# Designing a minibinder for a Rhodococcus MPT63-like protein

The target is an MPT63-like domain-containing protein from Rhodococcus, possibly just one domain of it: MKRTLIPTVLVALALTAACTSTSTPETATLGGGDSPATSAPAEGGSSGGSDAPAAAGSALTIDSNGATREVTIEGYGPATPAQYGLPATGELVQVTVTIRGIEGTTQLNPLYFTARAEDGTSYQAALGAIDGQLDVGTVPAGDVIRGAVAFDVTGAPVQSIRYTDELGGQLGTWNVQ

The starting binder has 63 residues: SKRYRARIEYPDENIVNVYAYPEDGSAPPKGIRLDVKGWSEEEVRIMILRAILYLIASIRRQQ

Folding the sequences together gives this model.
């Protein structure tokens, strides 16, 4: 095996004896447009196609791994680079994400959001590219967190934002416009 | 000027954990988990650098 990971290790002699954050990613069931009591085909808001994107600014209720939250993605547009971030290679864009905790504790990570172009290109969140980017953390029931997620668009333009769990399970998709 | 340290862990071939913390102990470490399945080595290196800067900025906002 010739694969050698080349860790760029800043000099770190500190022992992190208390690094005990064991967060398990949720396996999520999208609980929004697919009501189990659907009576009229094609009449449930986000029609029965689970891959059909929600409109920009619409809220999706998502129930995953013991937590329920309402997620809204809106405000797609150009972003202002962070003072101390890595420069963008392409066009720096962002969305605003709002997460309202309903039940349980929702895990929060900007990497759960991926931008997708019409041609199938995916862009990962450009961590640290903007000031005020969504923090890693949690959203308890009754709490609301809002923040931006940025993307460095080096190829085809973004059409939608995909929200996933830690294992890549799709939880929801929004059109950006 | 405050100095920060980073620690990178490789719990398996598809996961990179990145941590950052102030050297003087003024705040606890913050971390982020990267799922890098299918990424090139260059993509992983760039995202690790992005993660370090992201975590430092996050720590500073909470100070």
């Amino acid at each position: 095996m010739k694969r050698t990971l080349i860790p760029t290790v800043l000099v770190a002699l500190a022992l992190t004896a208390a690094c005990t954050s064991t967060s398990t990613p949720e396996t999520a069931t999208l609980g929004g447009g697919d009501s189990p009591a659907t009576s009229a085909p094609a009449e449930g808001g986000s029609s029965g196609g689970s891959d059909a994107p929600a409109a920009a600014g619409s809220a999706l209720t998502i129930d995953s791994n013991g937590a329920t939250r309402e997620v809204t993605i809106e405000g797609y547009g150009p972003a202002t680079p962070a003072q101390y971030g890595l420069p963008a290679t392409g066009e720096l864009v962002q969305v605003t994400v709002t997460i309202r905790g309903i039940e349980g504790t929702t895990q929060l990570n900007p990497l759960y959001f991926t931008a997708r172009a019409e041609d199938g290109t995916s862009y990962q969140a450009a961590l640290g590219a903007i000031d005020g980017q969504l923090d890693v953390g949690t959203v308890p029931a009754g709490d609301v967190i809002r923040g931006a997620v940025a993307f460095d668009v080096t190829g085809a333009p973004v059409q939608s934002i995909r929200y996933t769990d830690e294992l890549g399970g799709q939880l929801g998709t929004w059109n950006v416009q | 000027s405050k100095r920060y340290r980073a620690r990178i862990e490789y719990p398996d071939e598809n996961i990179v954990n990145v941590y950052a913390y102030p050297e003087d102990g003024s705040a606890p470490p913050k971390g982020i988990r990267l799922d890098v399945k299918g990424w090139s080595e260059e993509e992983v290196r760039i995202m690790i650098l992005r993660a370090i800067l992201y975590l430092i900025a996050s720590i500073r906002r909470q100070q």

The site lies mostly in target loops. It offers nonpolar surface at L86, P110, L111, L127 and V136, polar groups at N109 and Q124, and negative charges at D135 and D152. The binder meets it with I32 on its third strand, W39 in a loop, and M47, R50, L53, Y54, S58 and R61 along its helix.

All structures and binding effects here are computed, and would need testing by experiment. Each step is compared with the parent sequence, the best design up to that point.

## Step 1. Positions 34 and 54

Changing L to F at position 34 and Y to Q at position 54 is predicted to be very harmful. In the parent, L34 only grazes target L111 and L127, while Y54 lies against target P110, L127 and V136 and hydrogen-bonds to the backbone of L134 and V136. Losing that ring is a plausible cause, but the variant cannot be placed reliably, and the two changes cannot be separated.

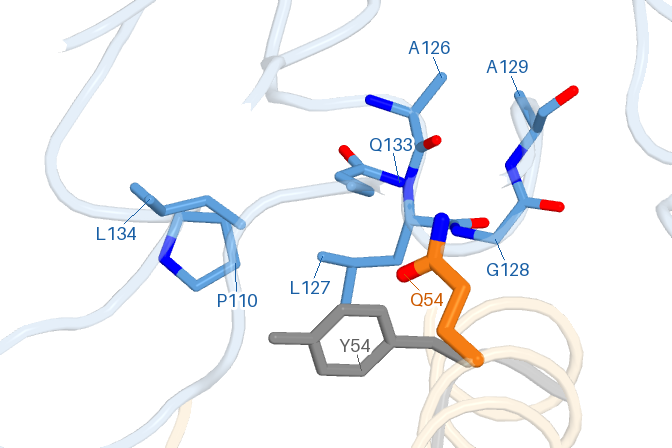
Y to Q at 54, overlaid on the parent's pose near target P110, L127 and L134, with the old side chain gray, the new one orange and target residues blue. Each close-up shows one of several predicted models, with close polar atoms joined by dashes; only those that persist from model to model count as bonds in the text.

## Step 2. Position 35

D to F at position 35 is predicted to be helpful. The aspartate has no lasting contact, whereas phenylalanine reaches target L167. The binder resettles, bringing its Y19 to target L30 and its M47 to target L111. A ring probably suits this spot because it covers a leucine and removes a negative charge near target E166. This variant becomes the parent sequence.

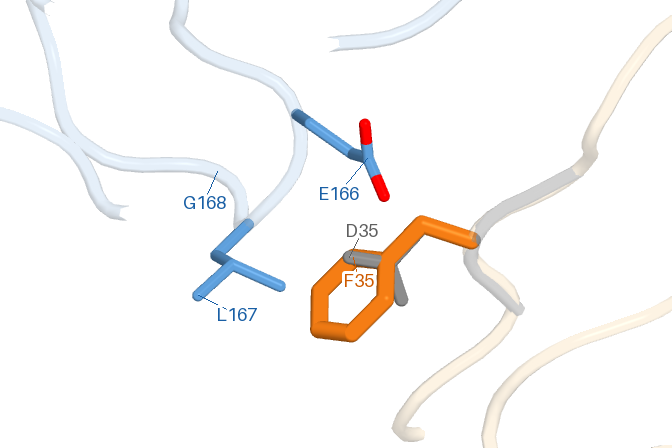
D to F at 35, beside target E166, L167 and G168.

## Step 3. Positions 6 and 35

The prediction for A to L at position 6 with F to L at position 35 is harmful. Binder residue 6 merely brushes the target's N-terminal stretch in either form. L35 still meets target L167, but binder I32 and Y54 both leave target V136. The smaller residue at 35 may seat the binder less well, though position 6 could also contribute.

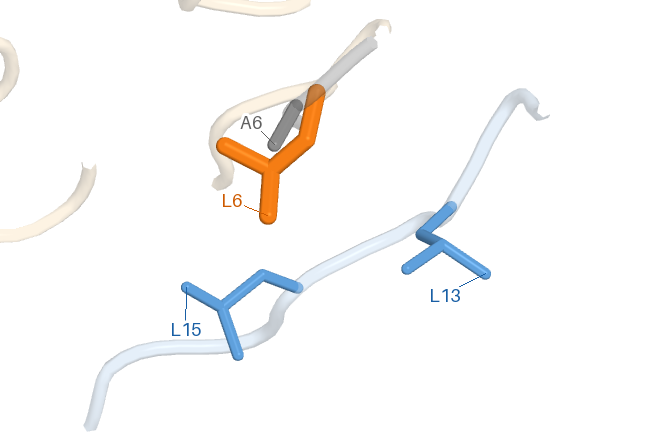
A to L at 6, near target L13 and L15.

## Step 4. Position 51

A to R at position 51 is predicted to be severely harmful, and no reliable bound arrangement emerges. The parent's alanine sits on the helix, just within reach of target L127. A long, charged side chain probably has no room beside that leucine.

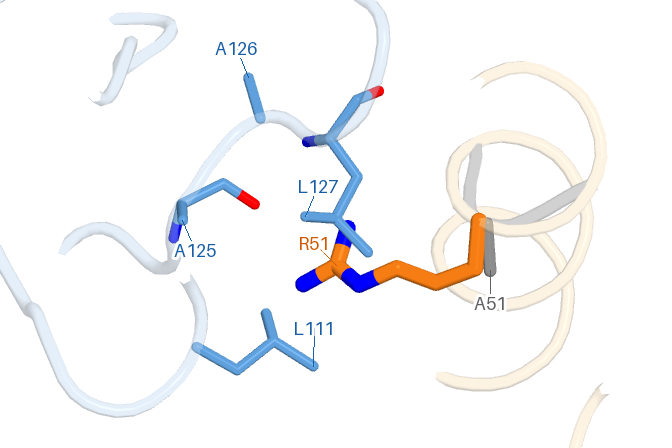
A to R at 51, overlaid on the parent's pose near target L111, A126 and L127.

## Step 5. Positions 8 and 32

Together, I to E at position 8 and I to M at position 32 are predicted to do great harm. E8 makes only a glancing contact, with target P7. At 32, methionine keeps target P110 and L127 and adds L111, but gives up N109 and V136. Binder R50 also loses its salt bridge to target D152. Branched isoleucine may fit better at 32, or the new charge at 8 may disturb the binder's fold.

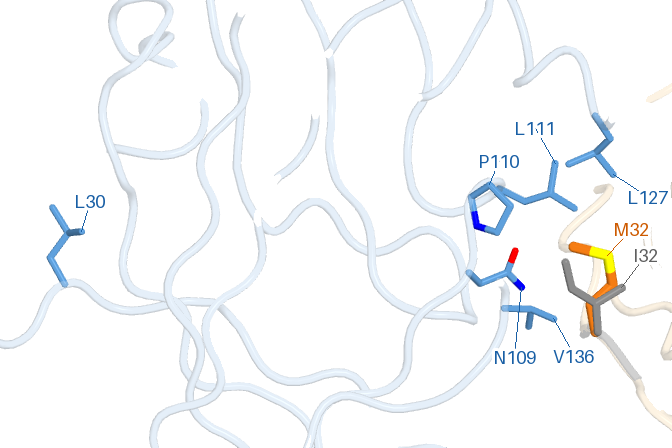
I to M at 32, among target N109, P110, L111, L127 and V136.

## Step 6. Positions 33 and 53

R to E at position 33 plus L to V at position 53 is predicted to be helpful. Residue 33 keeps its backbone hydrogen bond to target N109 but loses its salt bridge to E166. The shorter V53 stays on target L86 while leaving G85, and binder F35 now reaches target G168. These contacts do not clearly explain the gain. Both changes enter the parent sequence.

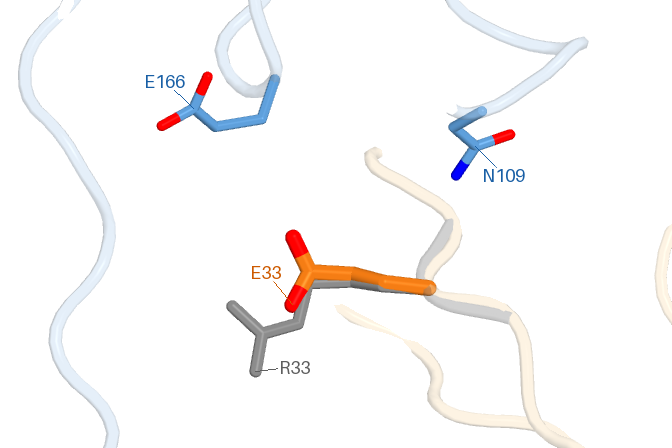
R to E at 33, near target N109 and E166.

## Step 7. Position 39

A strongly harmful effect is predicted for W to M at position 39. Tryptophan rests against target Q124, which methionine scarcely reaches. Binder L34 also loses target L111, and binder F35 loses L167 and G168. The broad ring in this loop may brace the neighboring strand against the target.

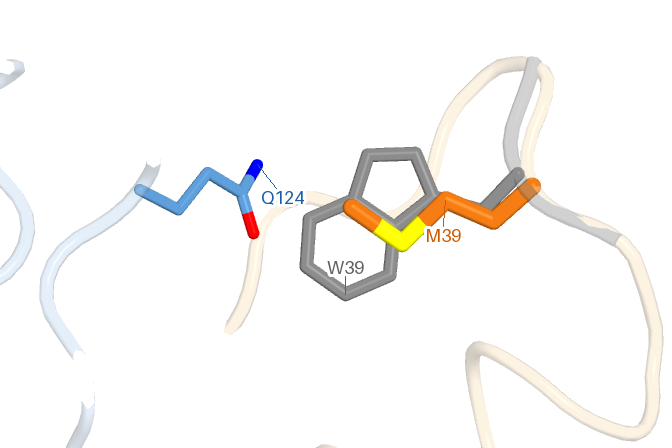
W to M at 39, beside target Q124.

## Step 8. Position 50

R to Y at position 50 is predicted to be harmful. Arginine lies along target L86, A126 and L127 and forms a salt bridge with D152. Tyrosine keeps the leucines but loses A126 and the bridge, while binder Y54 slips off target P110. The site seems to favor arginine's combination of a nonpolar stem and a charged tip.

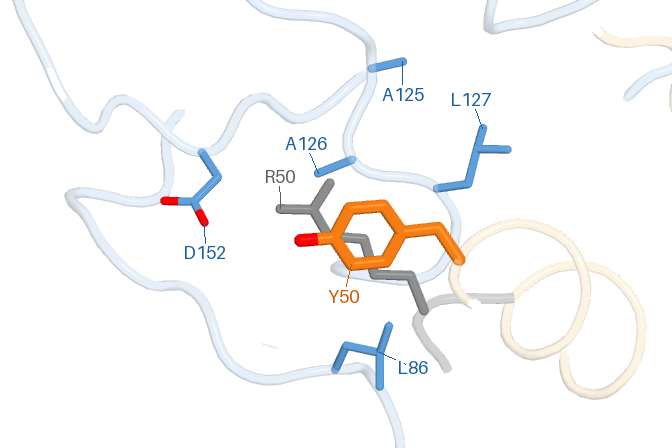
R to Y at 50, near target L86, A126, L127 and D152.

## Step 9. Positions 9 and 52

E to M at position 9 and I to Y at position 52 are together predicted to be harmless, but bring no gain. Neither original residue holds the target, and Y52 only skims target V11. Binder K30 replaces R61 in pairing with target D135, which suggests that this edge can rearrange at little cost. The parent is retained.

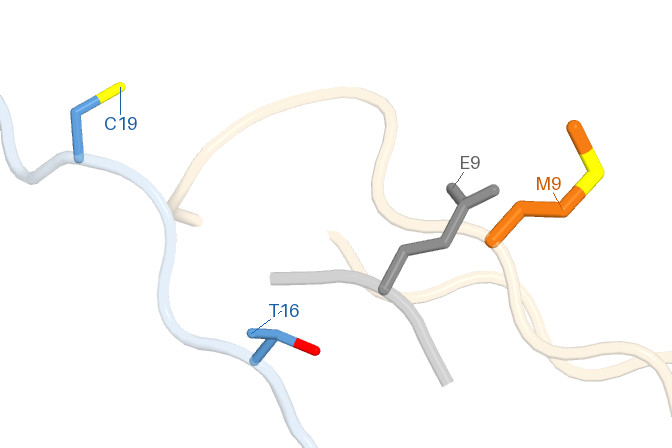
E to M at 9, with target T16 and C19.

## Step 10. Positions 10 and 34

Combining Y to W at position 10 with L to K at position 34 is predicted to be harmful. W10 gains only faint contact near the target's N-terminus. K34 stays against target L111 and adds a hydrogen bond to its backbone, but binder F35 loses target G168 and binder M47 loses target L127. Placing a charge beside a leucine may cost more than the bond returns, although W10 could share the blame.

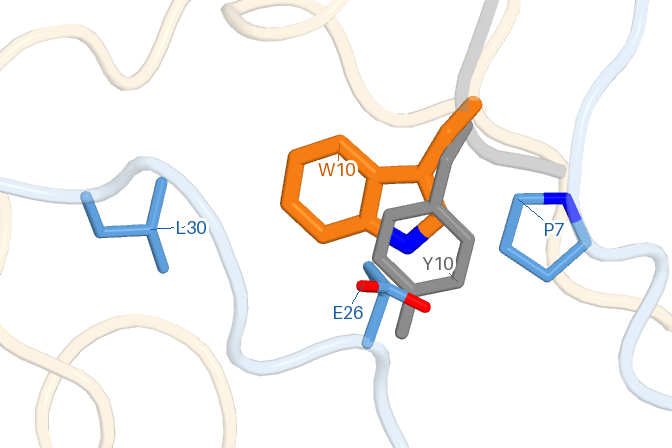
Y to W at 10, with target P7, E26 and L30.

## Step 11. Positions 35 and 52

The predicted effect of F to Y at position 35 with I to V at position 52 is neutral. Tyrosine covers target L167 and G168 as phenylalanine does, though it misses E166. Residue 52 stays out of the interface. The added hydroxyl appears tolerated, and the parent stands.

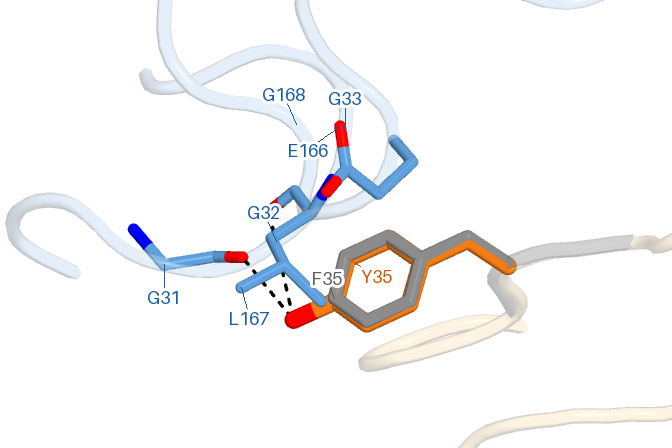
F to Y at 35, beside target E166, L167 and G168.

## Step 12. Positions 34 and 35

L to M at position 34 with F to Y at position 35 is predicted to be helpful. M34 keeps the contact with target L111, Y35 spans target E166 to G168, and binder S58 hydrogen-bonds to target D135. Since Y35 brings no gain in step 11, flexible methionine may be adjusting the fit, alone or jointly with the tyrosine. This pair is carried into the parent sequence.

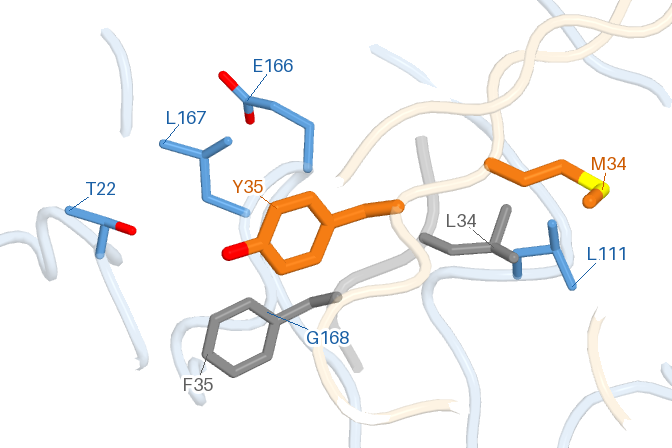
L to M at 34 and F to Y at 35, near target L111, E166, L167 and G168.

## Step 13. Positions 39 and 54

Pairing W to F at position 39 with Y to A at position 54 is predicted to be very harmful. F39 still meets target Q124. A54, however, retains only target L127, losing the tyrosine's other contacts and its hydrogen bonds. Binder M47 also leaves target L111 and L127. The space vacated at 54 is the likelier cause, though F39 is not tested alone.

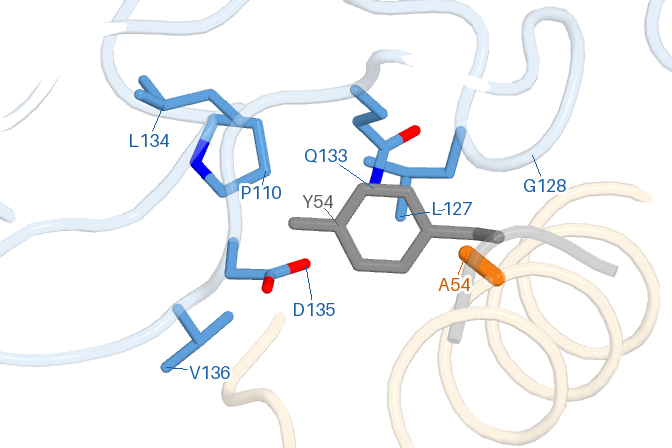
Y to A at 54, among target P110, L127, L134 and V136.

## Step 14. Positions 14 and 54

N to H at position 14 with Y to F at position 54 is predicted to be harmless, leaving the parent in place. Residue 14 makes no stable contact in either form. F54 forfeits the hydrogen bonds to the target backbone but still covers P110, L127, Q133 and V136, and binder K30 pairs with target D135. Read alongside steps 1 and 13, this suggests that the ring matters more than its hydroxyl.

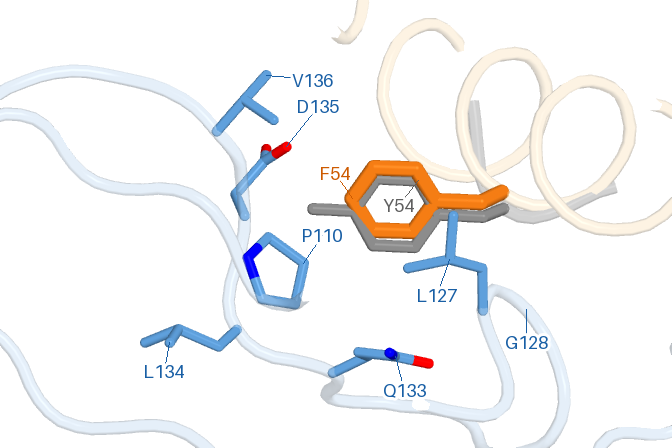
Y to F at 54, among target P110, L127, Q133, D135 and V136.

## Step 15. Positions 5 and 61

Little difference is predicted from R to V at position 5 and R to Q at position 61. Binder residue 5 remains out of contact. Q61 drops the salt bridge to target D135, and binder S58 loses its bond to the same residue. These interactions may add little because water competes for them. Neither change is kept.

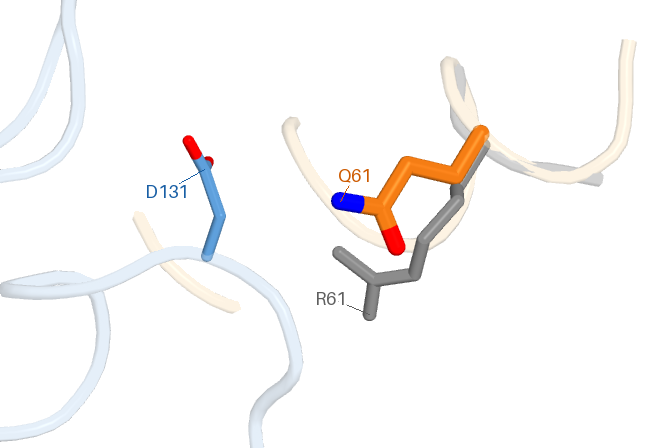
R to Q at 61, with target D131.

## Step 16. Positions 34 and 53

M to Q at position 34 with V to I at position 53 is predicted to be highly harmful. Q34 stays on target L111 and adds a hydrogen bond to N109, while I53 still meets target L86. Yet binder I32 comes away from target N109, P110 and L111. As in step 10, a polar residue at 34 may unsettle the nonpolar packing, although the bulkier I53 could also be responsible.

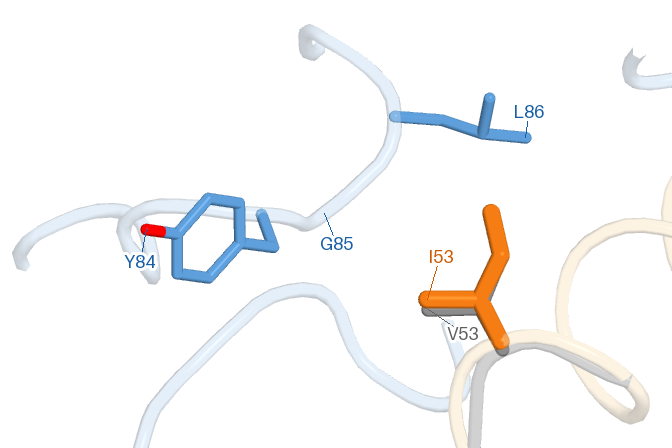
V to I at 53, near target Y84, G85 and L86.

## Step 17. Positions 6 and 50

The combination of A to R at position 6 and R to H at position 50 is predicted to be harmful. R6 finds no regular partner. H50 keeps only target L86, losing A126, L127 and the salt bridge to D152. Histidine is shorter and mostly uncharged, so the result fits step 8, though position 6 may play a part.

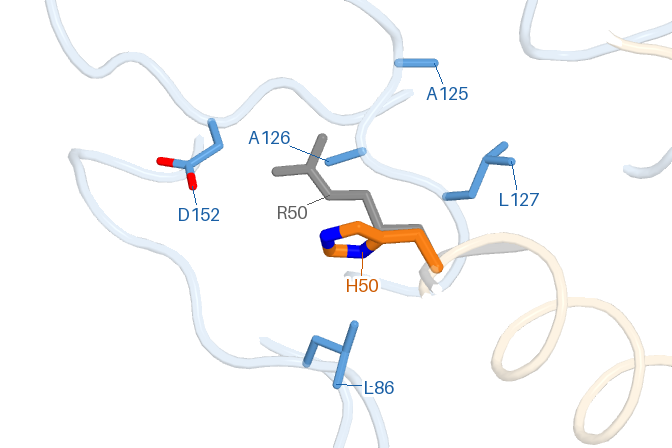
R to H at 50, near target L86, A126, L127 and D152.

## Step 18. Positions 32 and 47

Great harm is predicted from I to F at position 32 with M to Y at position 47. F32 loses target P110. Y47 keeps methionine's contacts and adds a hydrogen bond to the backbone of target A125. However, binder R50 loses its bridge to target D152, and binder Y35 leaves target E166 and G168. One or both rings may crowd the area around target L111 and L127.

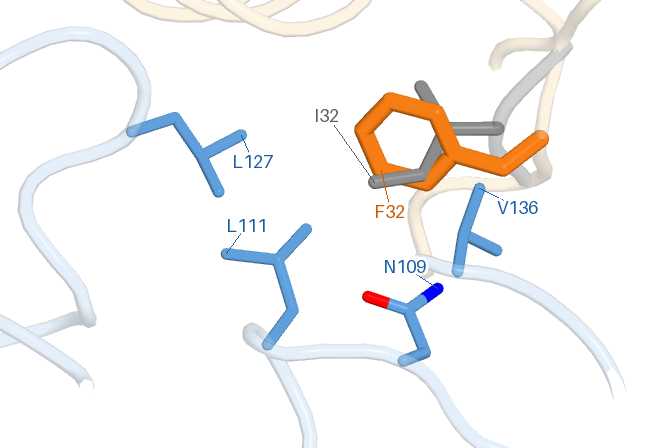
I to F at 32, among target N109, L111, L127 and V136.

## The resulting design

The best design overall comes from step 12: SKRYRARIEYPDENIVNVYAYPEDGSAPPKGIEMYVKGWSEEEVRIMILRAIVYLIASIRRQQ

It differs from the start by R to E at 33, L to M at 34, D to Y at 35 and L to V at 53. It is predicted to bind far better, and its interface is modelled with confidence.

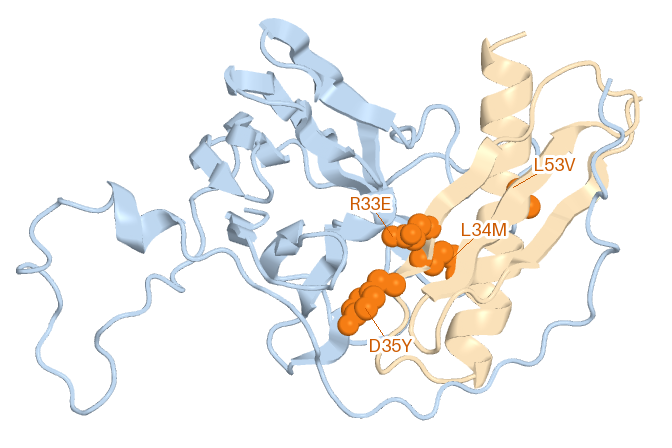
The final complex, with the target pale blue, the binder pale orange and the side chains that differ from the start as orange spheres.

## What this target wants from a binder

The predictions favor close nonpolar packing around target P110, L111, L127 and V136. In the binder, this comes from isoleucine at 32, methionines at 34 and 47, and an aromatic ring, tyrosine or phenylalanine, at 54. Around that core, they favor a ring at 35 over target L167, tryptophan at 39 against Q124, and arginine at 50 reaching D152. Valine at 53 suffices against target L86, and residue 33 holds target N109 through its backbone. The contacts with target D135 seem dispensable.

The predictions argue against arginine in place of the small A51, and against replacing W39 with methionine or R50 with an uncharged ring. With less certainty, since these changes come in pairs, they also disfavor losing the ring at 35 or 54, polar side chains at 34, and added bulk at 32 and 47. A new hydrogen bond is not expected to rescue a design whose surrounding packing has loosened.